# Fitting a helical minibinder to a DUF218 protein

The target is a DUF218 domain-containing protein from unclassified Gammaproteobacteria, and the sequence here may be just one domain of it.

Target sequence: MTQDLFDALVILGGSSTRQSETLIGIADAAAQTFQQGLTPSIITTGCCHHTFDIFPGRTEAQCLRDLLMARDVPSGNIFTEERSADLLGRCHFSQQEILIPCAWYHLLVLCPGALSQELRSGIEALFTSDFSLQWLDSDVAISEAQRLDLADISQGMLPKNQNKPRIEPRRVTAKGAPSD

Starting binder, 63 residues: VSRSAGSASSAVERAIRLIKSGDPFEALYELFRLSQSDDPKIREEAYELYKEVKGRLFAFLLQ

Predicted structure:
Amino acid sequence: MTQDLFDALVILGGSSTRQSETLIGIADAAAQTFQQGLTPSIITTGCCHHTFDIFPGRTEAQCLRDLLMARDVPSGNIFTEERSADLLGRCHFSQQEILIPCAWYHLLVLCPGALSQELRSGIEALFTSDFSLQWLDSDVAISEAQRLDLADISQGMLPKNQNKPRIEPRRVTAKGAPSD
Amino acid sequence: VSRSAGSASSAVERAIRLIKSGDPFEALYELFRLSQSDDPKIREEAYELYKEVKGRLFAFLLQ
Repeated sequence: MTQDLFDALVILGGSSTRQSETLIGIADAAAQTFQQGLTPSIITTGCCHHTFDIFPGRTEAQCLRDLLMARDVPSGNIFTEERSADLLGRCHFSQQEILIPCAWYHLLVLCPGALSQELRSGIEALFTSDFSLQWLDSDVAISEAQRLDLADISQGMLPKNQNKPRIEPRRVTAKGAPSD
Repeated sequence: VSRSAGSASSAVERAIRLIKSGDPFEALYELFRLSQSDDPKIREEAYELYKEVKGRLFAFLLQ
């Protein structure tokens, strides 16, 4: 097996439906990346949606883990982030609950869709500057929910003077930590 | 229209306080969970607020 080049593969998307063609396509791509020896760890993301209620307590992250295990990825190499409903959450909670605690900063990123470089840059801005991100190409179909998130990213990337008022919380970075 | 909205309305108010206190990601989590409520008024109110907070947070983070 070749030497691993990255700390982890982070999966930033899926479908609100169980066993959807999107989840299958993502699982195929992620398992192939793992089999190539590029990363020792895969992070699945996504919370429980009402469309998953047929399997109570099952999150999108868990469904994707099952698909990866069916493709011979050992369960010990899969980490689940199970709170996020959107791209913001997928990026934020995976950083806070898995990546930063494990000190995993050199990442492969898999996100559904053939994303433009502008959209990729928008998603990268949702990670602190400590991270190094390399993208896997994907043409897996995008769910409607994720299409709406990508539209919000496009809107946020427009030059200032857009009509949306800003949310003015105290810093959105981790409180009490030095700026990252 | 439901009287249980008092408790769920408290959860929406907690989400608003999380936004104001600088923890909008926890607010998004709570709002999305409420948007899956069986009460259609809570569901709709929480989902509209969830979309607004999400859009504003994207705009803030990407500027």

The site combines a hydrophobic surface (target Leu88, Phe93, Leu126 and Ile153) with charged neighbours (Arg83, Asp86, Asp149 and Asp152), and the binder meets it with helices 2 and 3. All structures and binding changes here are computational predictions, not observations. Each round mutates the template, meaning the best design so far.

## The face of helices 2 and 3

Does the F60Y variant hold onto the target as well as the starting design? Yes, about as well in the prediction, and the template stays. Binder position 60, on helix 3, makes no lasting target contact with either ring, so the added hydroxyl has no evident partner.

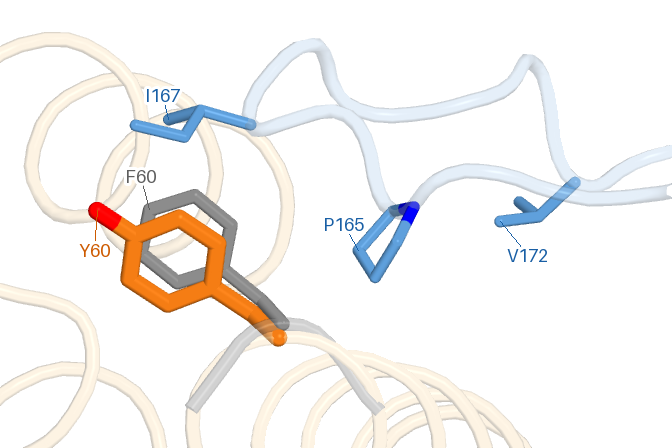
F60Y near target Pro165, Ile167 and Val172, with the old side chain gray, the new one orange and target residues blue. In every panel, a dashed line is a polar contact in that particular model; the text counts only contacts that most of the models share.

Would ordering S21G/P24A/F25L/F58N give you a better binder? No, it is predicted to be far worse, with no reliable placement on the target. Binder Ser21 and Pro24 have no stable contacts, but Phe25 rests on target Leu88, His92 and Phe93, and Phe58 on Leu88, Asp149, Asp152 and Ile153. Losing both rings, one to a small polar asparagine, plausibly strips the interface of its hydrophobic core.

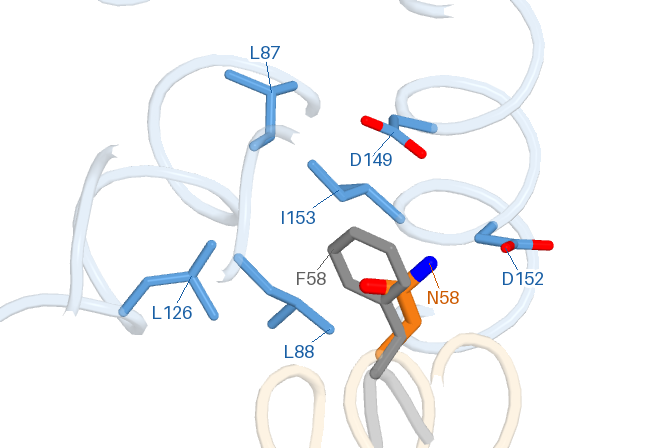
F58N laid onto the template's pose, near target Leu87, Leu88, Leu126 and Ile153.

Does Y29F/Q36M/L57F/F60E sacrifice binding strength? Yes, a great deal of predicted strength, and the pose becomes uncertain. In the template, binder Tyr29 lies against target Arg83 and Phe93, Leu57 touches Leu88, and Gln36 hydrogen-bonds to His50. Methionine cannot replace those amide bonds, but any of the four mutations could contribute.

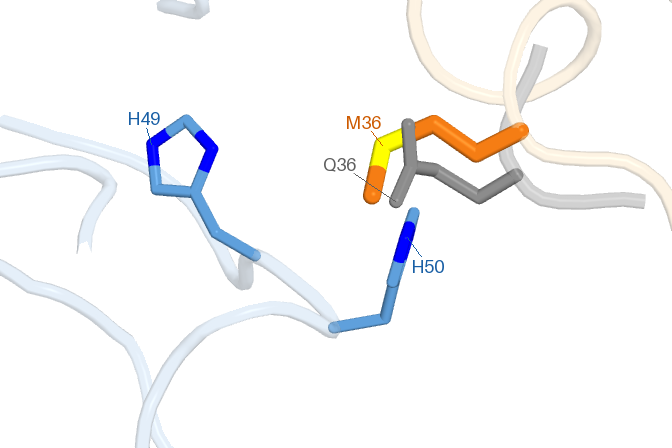
Q36M beside target His49 and His50.

Is K54A/R56E/F58W/F60Y predicted to bind more strongly? No, it appears weaker. Alanine removes binder Lys54's salt bridge to target Asp149 and its contact with Asp86, a likely cost beside so much negative charge. In a shifted pose, Glu56 still meets target Ile167, Trp58 lies against Leu88, Leu119 and Gly122, and Tyr60 reaches Pro169 and Val172.

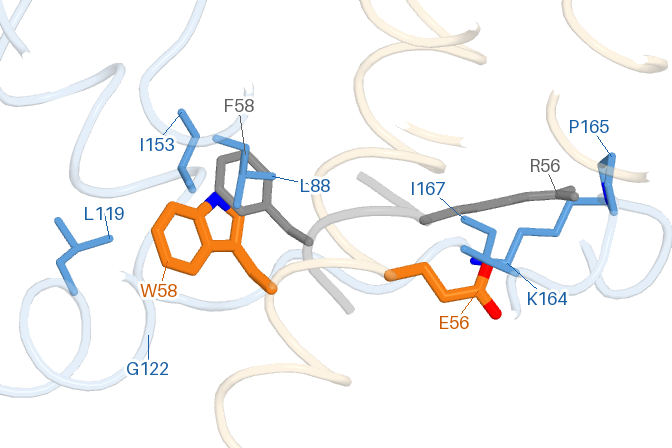
F58W and R56E with target Leu88, Leu119, Gly122 and Ile167.

Does Y29W/V53I/L57F/F58L keep the template's grip? No, it is modelled to hold on less well. Binder Trp29 gains a hydrogen bond to the backbone of target Arg83 but lacks tyrosine's contact with Phe93, and the smaller Leu58 no longer reaches Asp149. Phe57 stays on Leu88, while Ile53 makes no lasting contact. The lost packing may matter, although the whole pose also moves.

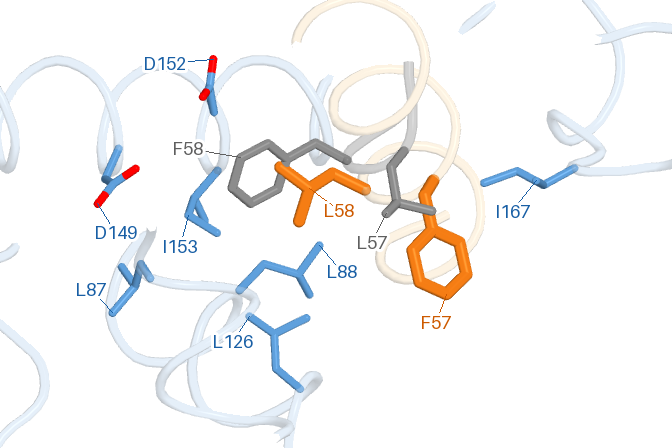
F58L and L57F near target Leu88, Asp149, Asp152 and Ile153.

## Helix 1 and the interface rim

Would I19A be a better binder to order? Yes, the prediction is better, and it becomes the template. Position 19 sits in binder helix 1, where neither isoleucine nor alanine keeps a target contact. The contacts do not explain the gain, though a change in how the binder's own helices pack is conceivable.

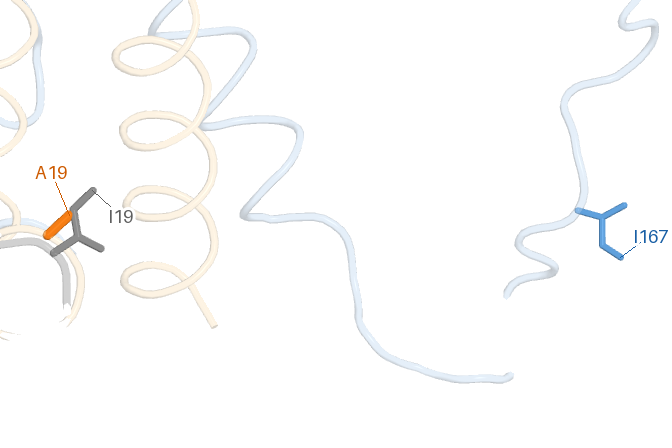
I19A, with target Ile167.

Does F32L/Q36R/A59E/L62Y give up binding strength? Yes, the predicted loss is large. On binder helix 2, Leu32 trades target Cys47 for His50, and Arg36 leaves His50 to graze other residues. On helix 3, Glu59 meets target Lys160, while Tyr62 hydrogen-bonds to the Gly122 backbone but loses Ile153. The pose shifts, and binder Lys54 exchanges its Asp149 salt bridge for bridges to Asp86 and Asp152. New polar contacts alone do not guarantee a better design.

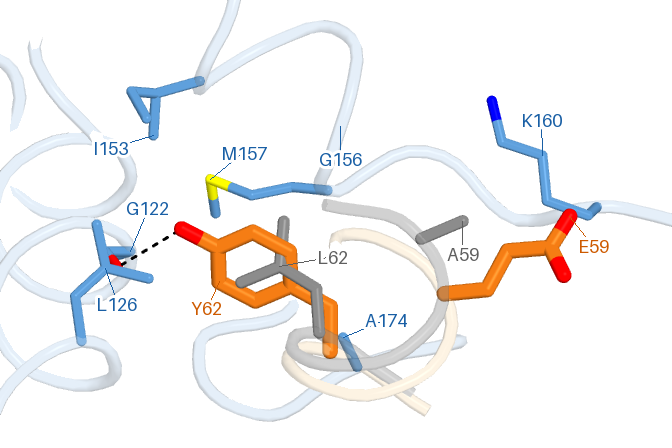
L62Y and A59E near target Gly122, Ile153, Met157 and Lys160.

Is E26P/Y29R/Y50V/L61E expected to bind more tightly? No, it appears far weaker, and no trustworthy pose emerges. The mutations remove binder Glu26's salt bridge to target Arg83 and Tyr50's hydrogen bond to Asp86. They also put a positive charge where Tyr29 meets Arg83 and a negative one where Leu61 meets hydrophobic Leu126. Each could hurt, as could proline within a helix.

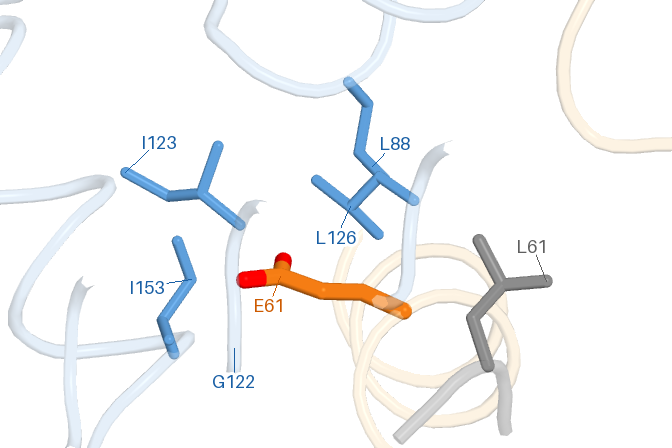
L61E laid onto the template's pose, near target Leu88, Ile123 and Leu126.

Does G55K hold on as well as the template? Yes, about as well by computation, so it is not adopted. Lysine on binder helix 3 might seem a natural partner for target Asp152, but like the glycine it only brushes that residue and forms no salt bridge.

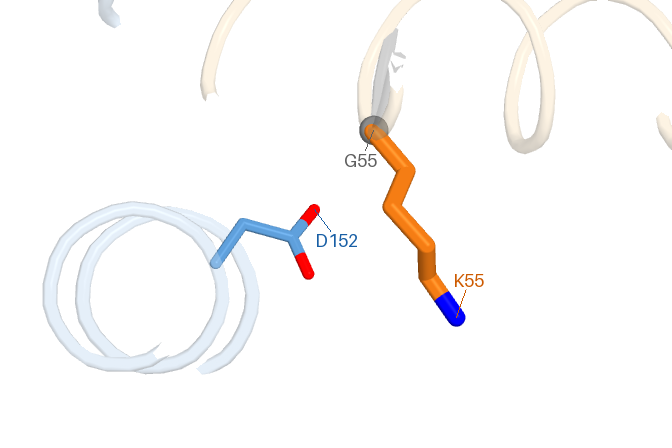
G55K beside target Asp152.

## The hydrophobic patch and neighbouring aspartates

Would ordering F58W get you a better binder? No, an equivalent one is predicted, and the template is unchanged. The larger ring keeps target Leu88, Asp152 and Ile153, adds Leu87 and Leu126, and leaves Asp149 as the pose adjusts. The patch seems to have room for tryptophan without rewarding it on its own.

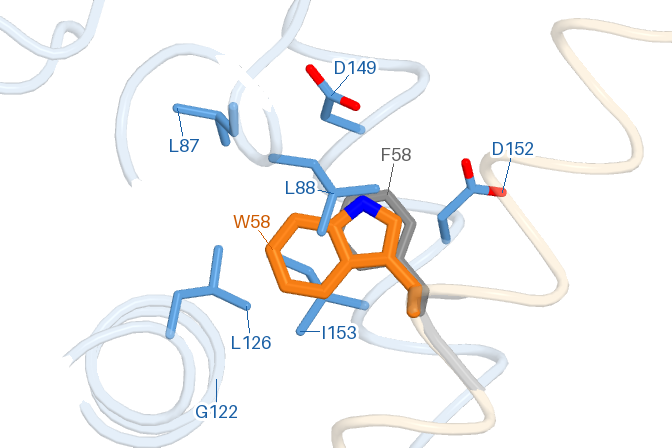
F58W with the old binder laid onto the new pose, near target Leu87, Leu88, Leu126 and Ile153.

Does F25L/G55A/L61F/Q63M cost binding strength? Yes, heavily in the prediction. Binder Leu25 keeps target Leu88 and His92 but loses Phe93, and Phe61 meets Leu88 in place of Leu126. Ala55 and Met63 only skim Asp152 and Lys160. Poorer hydrophobic fit in the shifted pose is plausible, but no single mutation can be blamed.

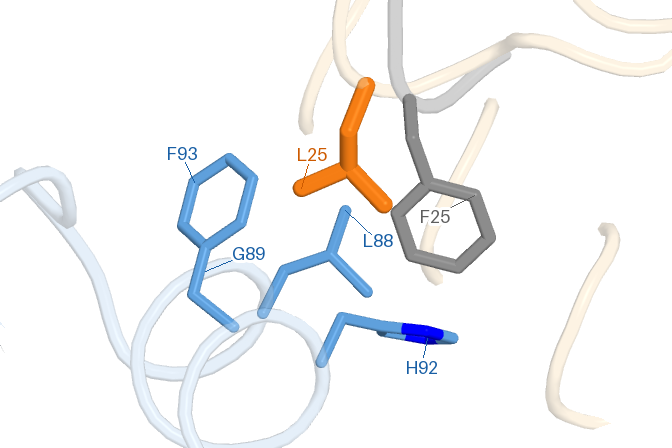
F25L with the old binder laid onto the new pose, near target Leu88, His92 and Phe93.

Is F25T/Q36N/L57Y/F58I predicted to bind more strongly? No, it appears much weaker. Binder Thr25 loses target Leu88, Ile58 loses Asp149, and Asn36 stays on His50. Tyr57 keeps Leu88 and adds a hydrogen bond to the Val172 backbone as the pose moves. That bond probably cannot make up for replacing two aromatic rings with short, branched side chains.

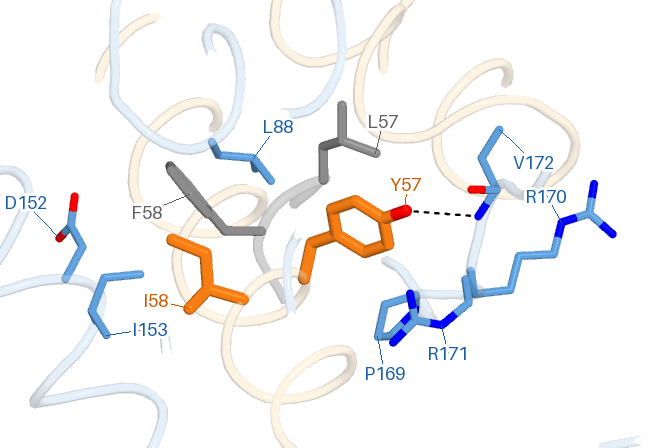
F58I and L57Y near target Leu88, Asp152, Ile153 and Val172.

Does Y50E hold the target as firmly as before? No, its predicted hold is far weaker. Binder Tyr50, on helix 3, hydrogen-bonds to target Asp86, whereas glutamate brings a negative charge close to both Asp86 and Asp152. The pose shifts, Lys54 switches salt-bridge partners, and binder Leu57 comes off target Leu88. This lone mutation accounts for the drop, probably through repulsion and the lost bond.

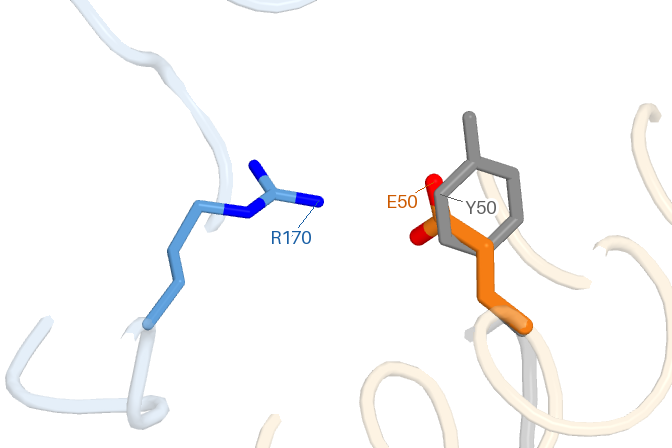
Y50E with the old binder laid onto the new pose, and target Arg170.

## The ends of the binder

Would ordering E13Q/F58W/L61Y/L62M give you a better binder? Yes, a better one is predicted, and it becomes the template. In a shifted pose, binder Trp58 nestles among target Leu87, Leu88, Leu119, Gly122, Ile123 and Ile153. Tyr61 keeps Leu126, adds Ala125 and hydrogen-bonds to the Val172 backbone. Met62 lies on Glu118 and Leu119, away from leucine's old partners, while Gln13 in helix 1 stays out of contact. Binder Phe25 exchanges Phe93 for Leu126.

Since F58W alone is neutral, the gain seems to need its companions. Perhaps the changes at 61 and 62 let the ring settle into a more hydrophobic spot.

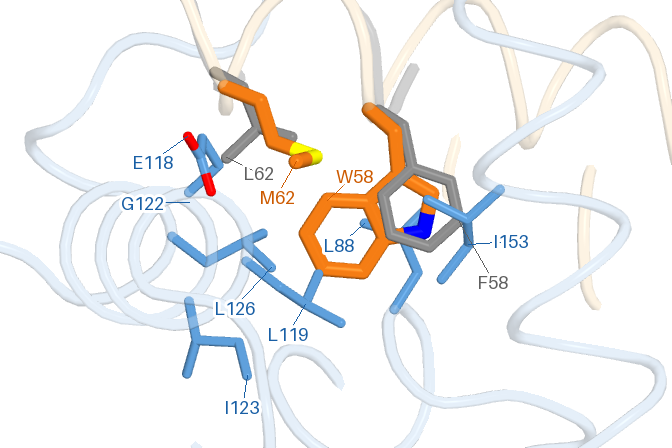
F58W and L62M with the old binder laid onto the new pose, near target Leu88, Glu118, Leu119 and Ile123.

Does F60Y sacrifice strength on this template? No, predicted strength is preserved, and the template stays. Binder Phe60 now rests against target Arg171, while tyrosine only grazes Val172. That contact appears to count for little.

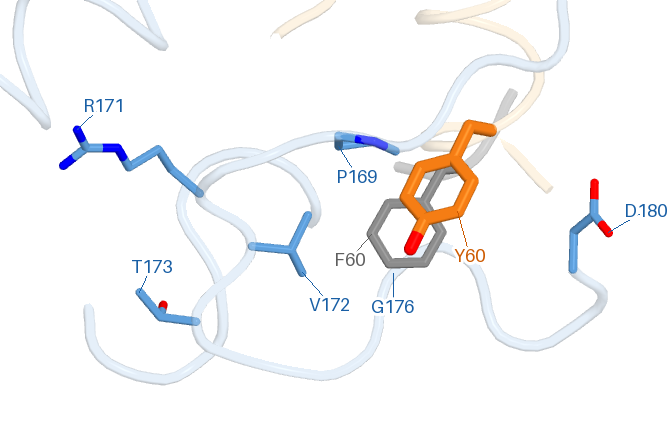
F60Y near target Pro169, Arg171 and Val172.

Is V1L predicted to bind more strongly? No, it appears comparable and is not kept. Neither side chain at the binder's N-terminus makes a sustained target contact.

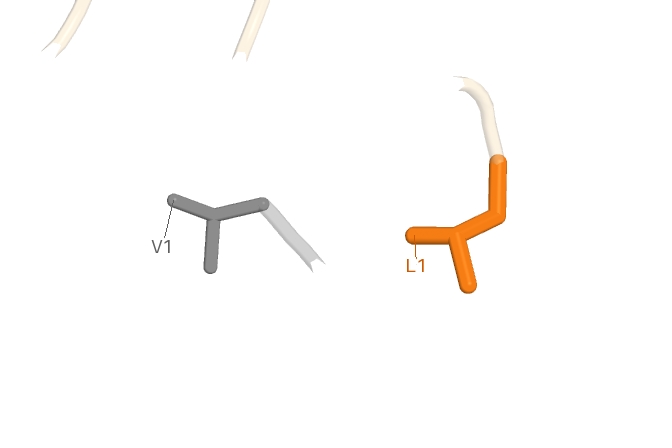
V1L with the old binder laid onto the new pose, and no target residue close enough to draw.

## The whole interface

The best design carries E13Q/I19A/F58W/L61Y/L62M. It is predicted to bind better than the start, with a confidently modelled interface.

Final sequence: VSRSAGSASSAVQRAIRLAKSGDPFEALYELFRLSQSDDPKIREEAYELYKEVKGRLWAFYMQ

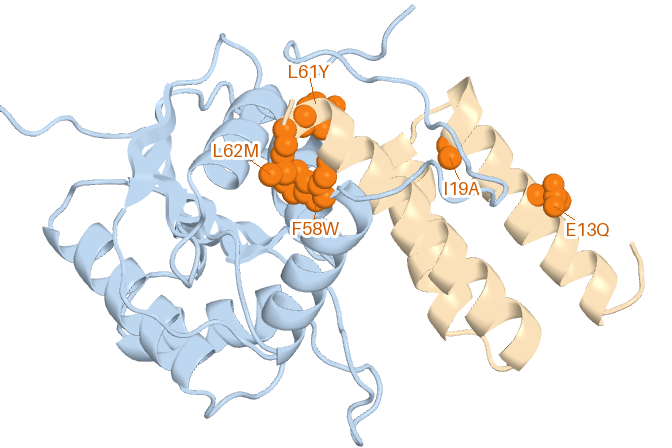
The final complex, with the target pale blue, the binder pale orange and side chains that differ from the start as orange spheres.

The predictions favor hydrophobic cover around target Leu88, supplied by binder Phe25, Leu28, Leu57 and a large ring at 58. Trp58 does best alongside Tyr61 and Met62, which extend the contact to the target helix bearing Leu119 and Leu126. Binder Tyr29 and Phe32 add aromatic packing on target Phe93 and Cys47, respectively.

Around that core, they favor complementary polar groups: binder Tyr50 hydrogen-bonding to target Asp86, Lys54 bridging Asp149 and Asp152, and Glu26 and Glu52 pairing with Arg83 and Arg166. Positions 1, 55 and 60 tolerate the single mutations tried, while alanine at 19 is favored for reasons the contacts leave open.

The clearest thing to avoid is a negative charge at binder position 50. Smaller side chains at 25 or 58 and removal of Lys54 also accompany weaker predicted binding, though only ever in combination with other mutations.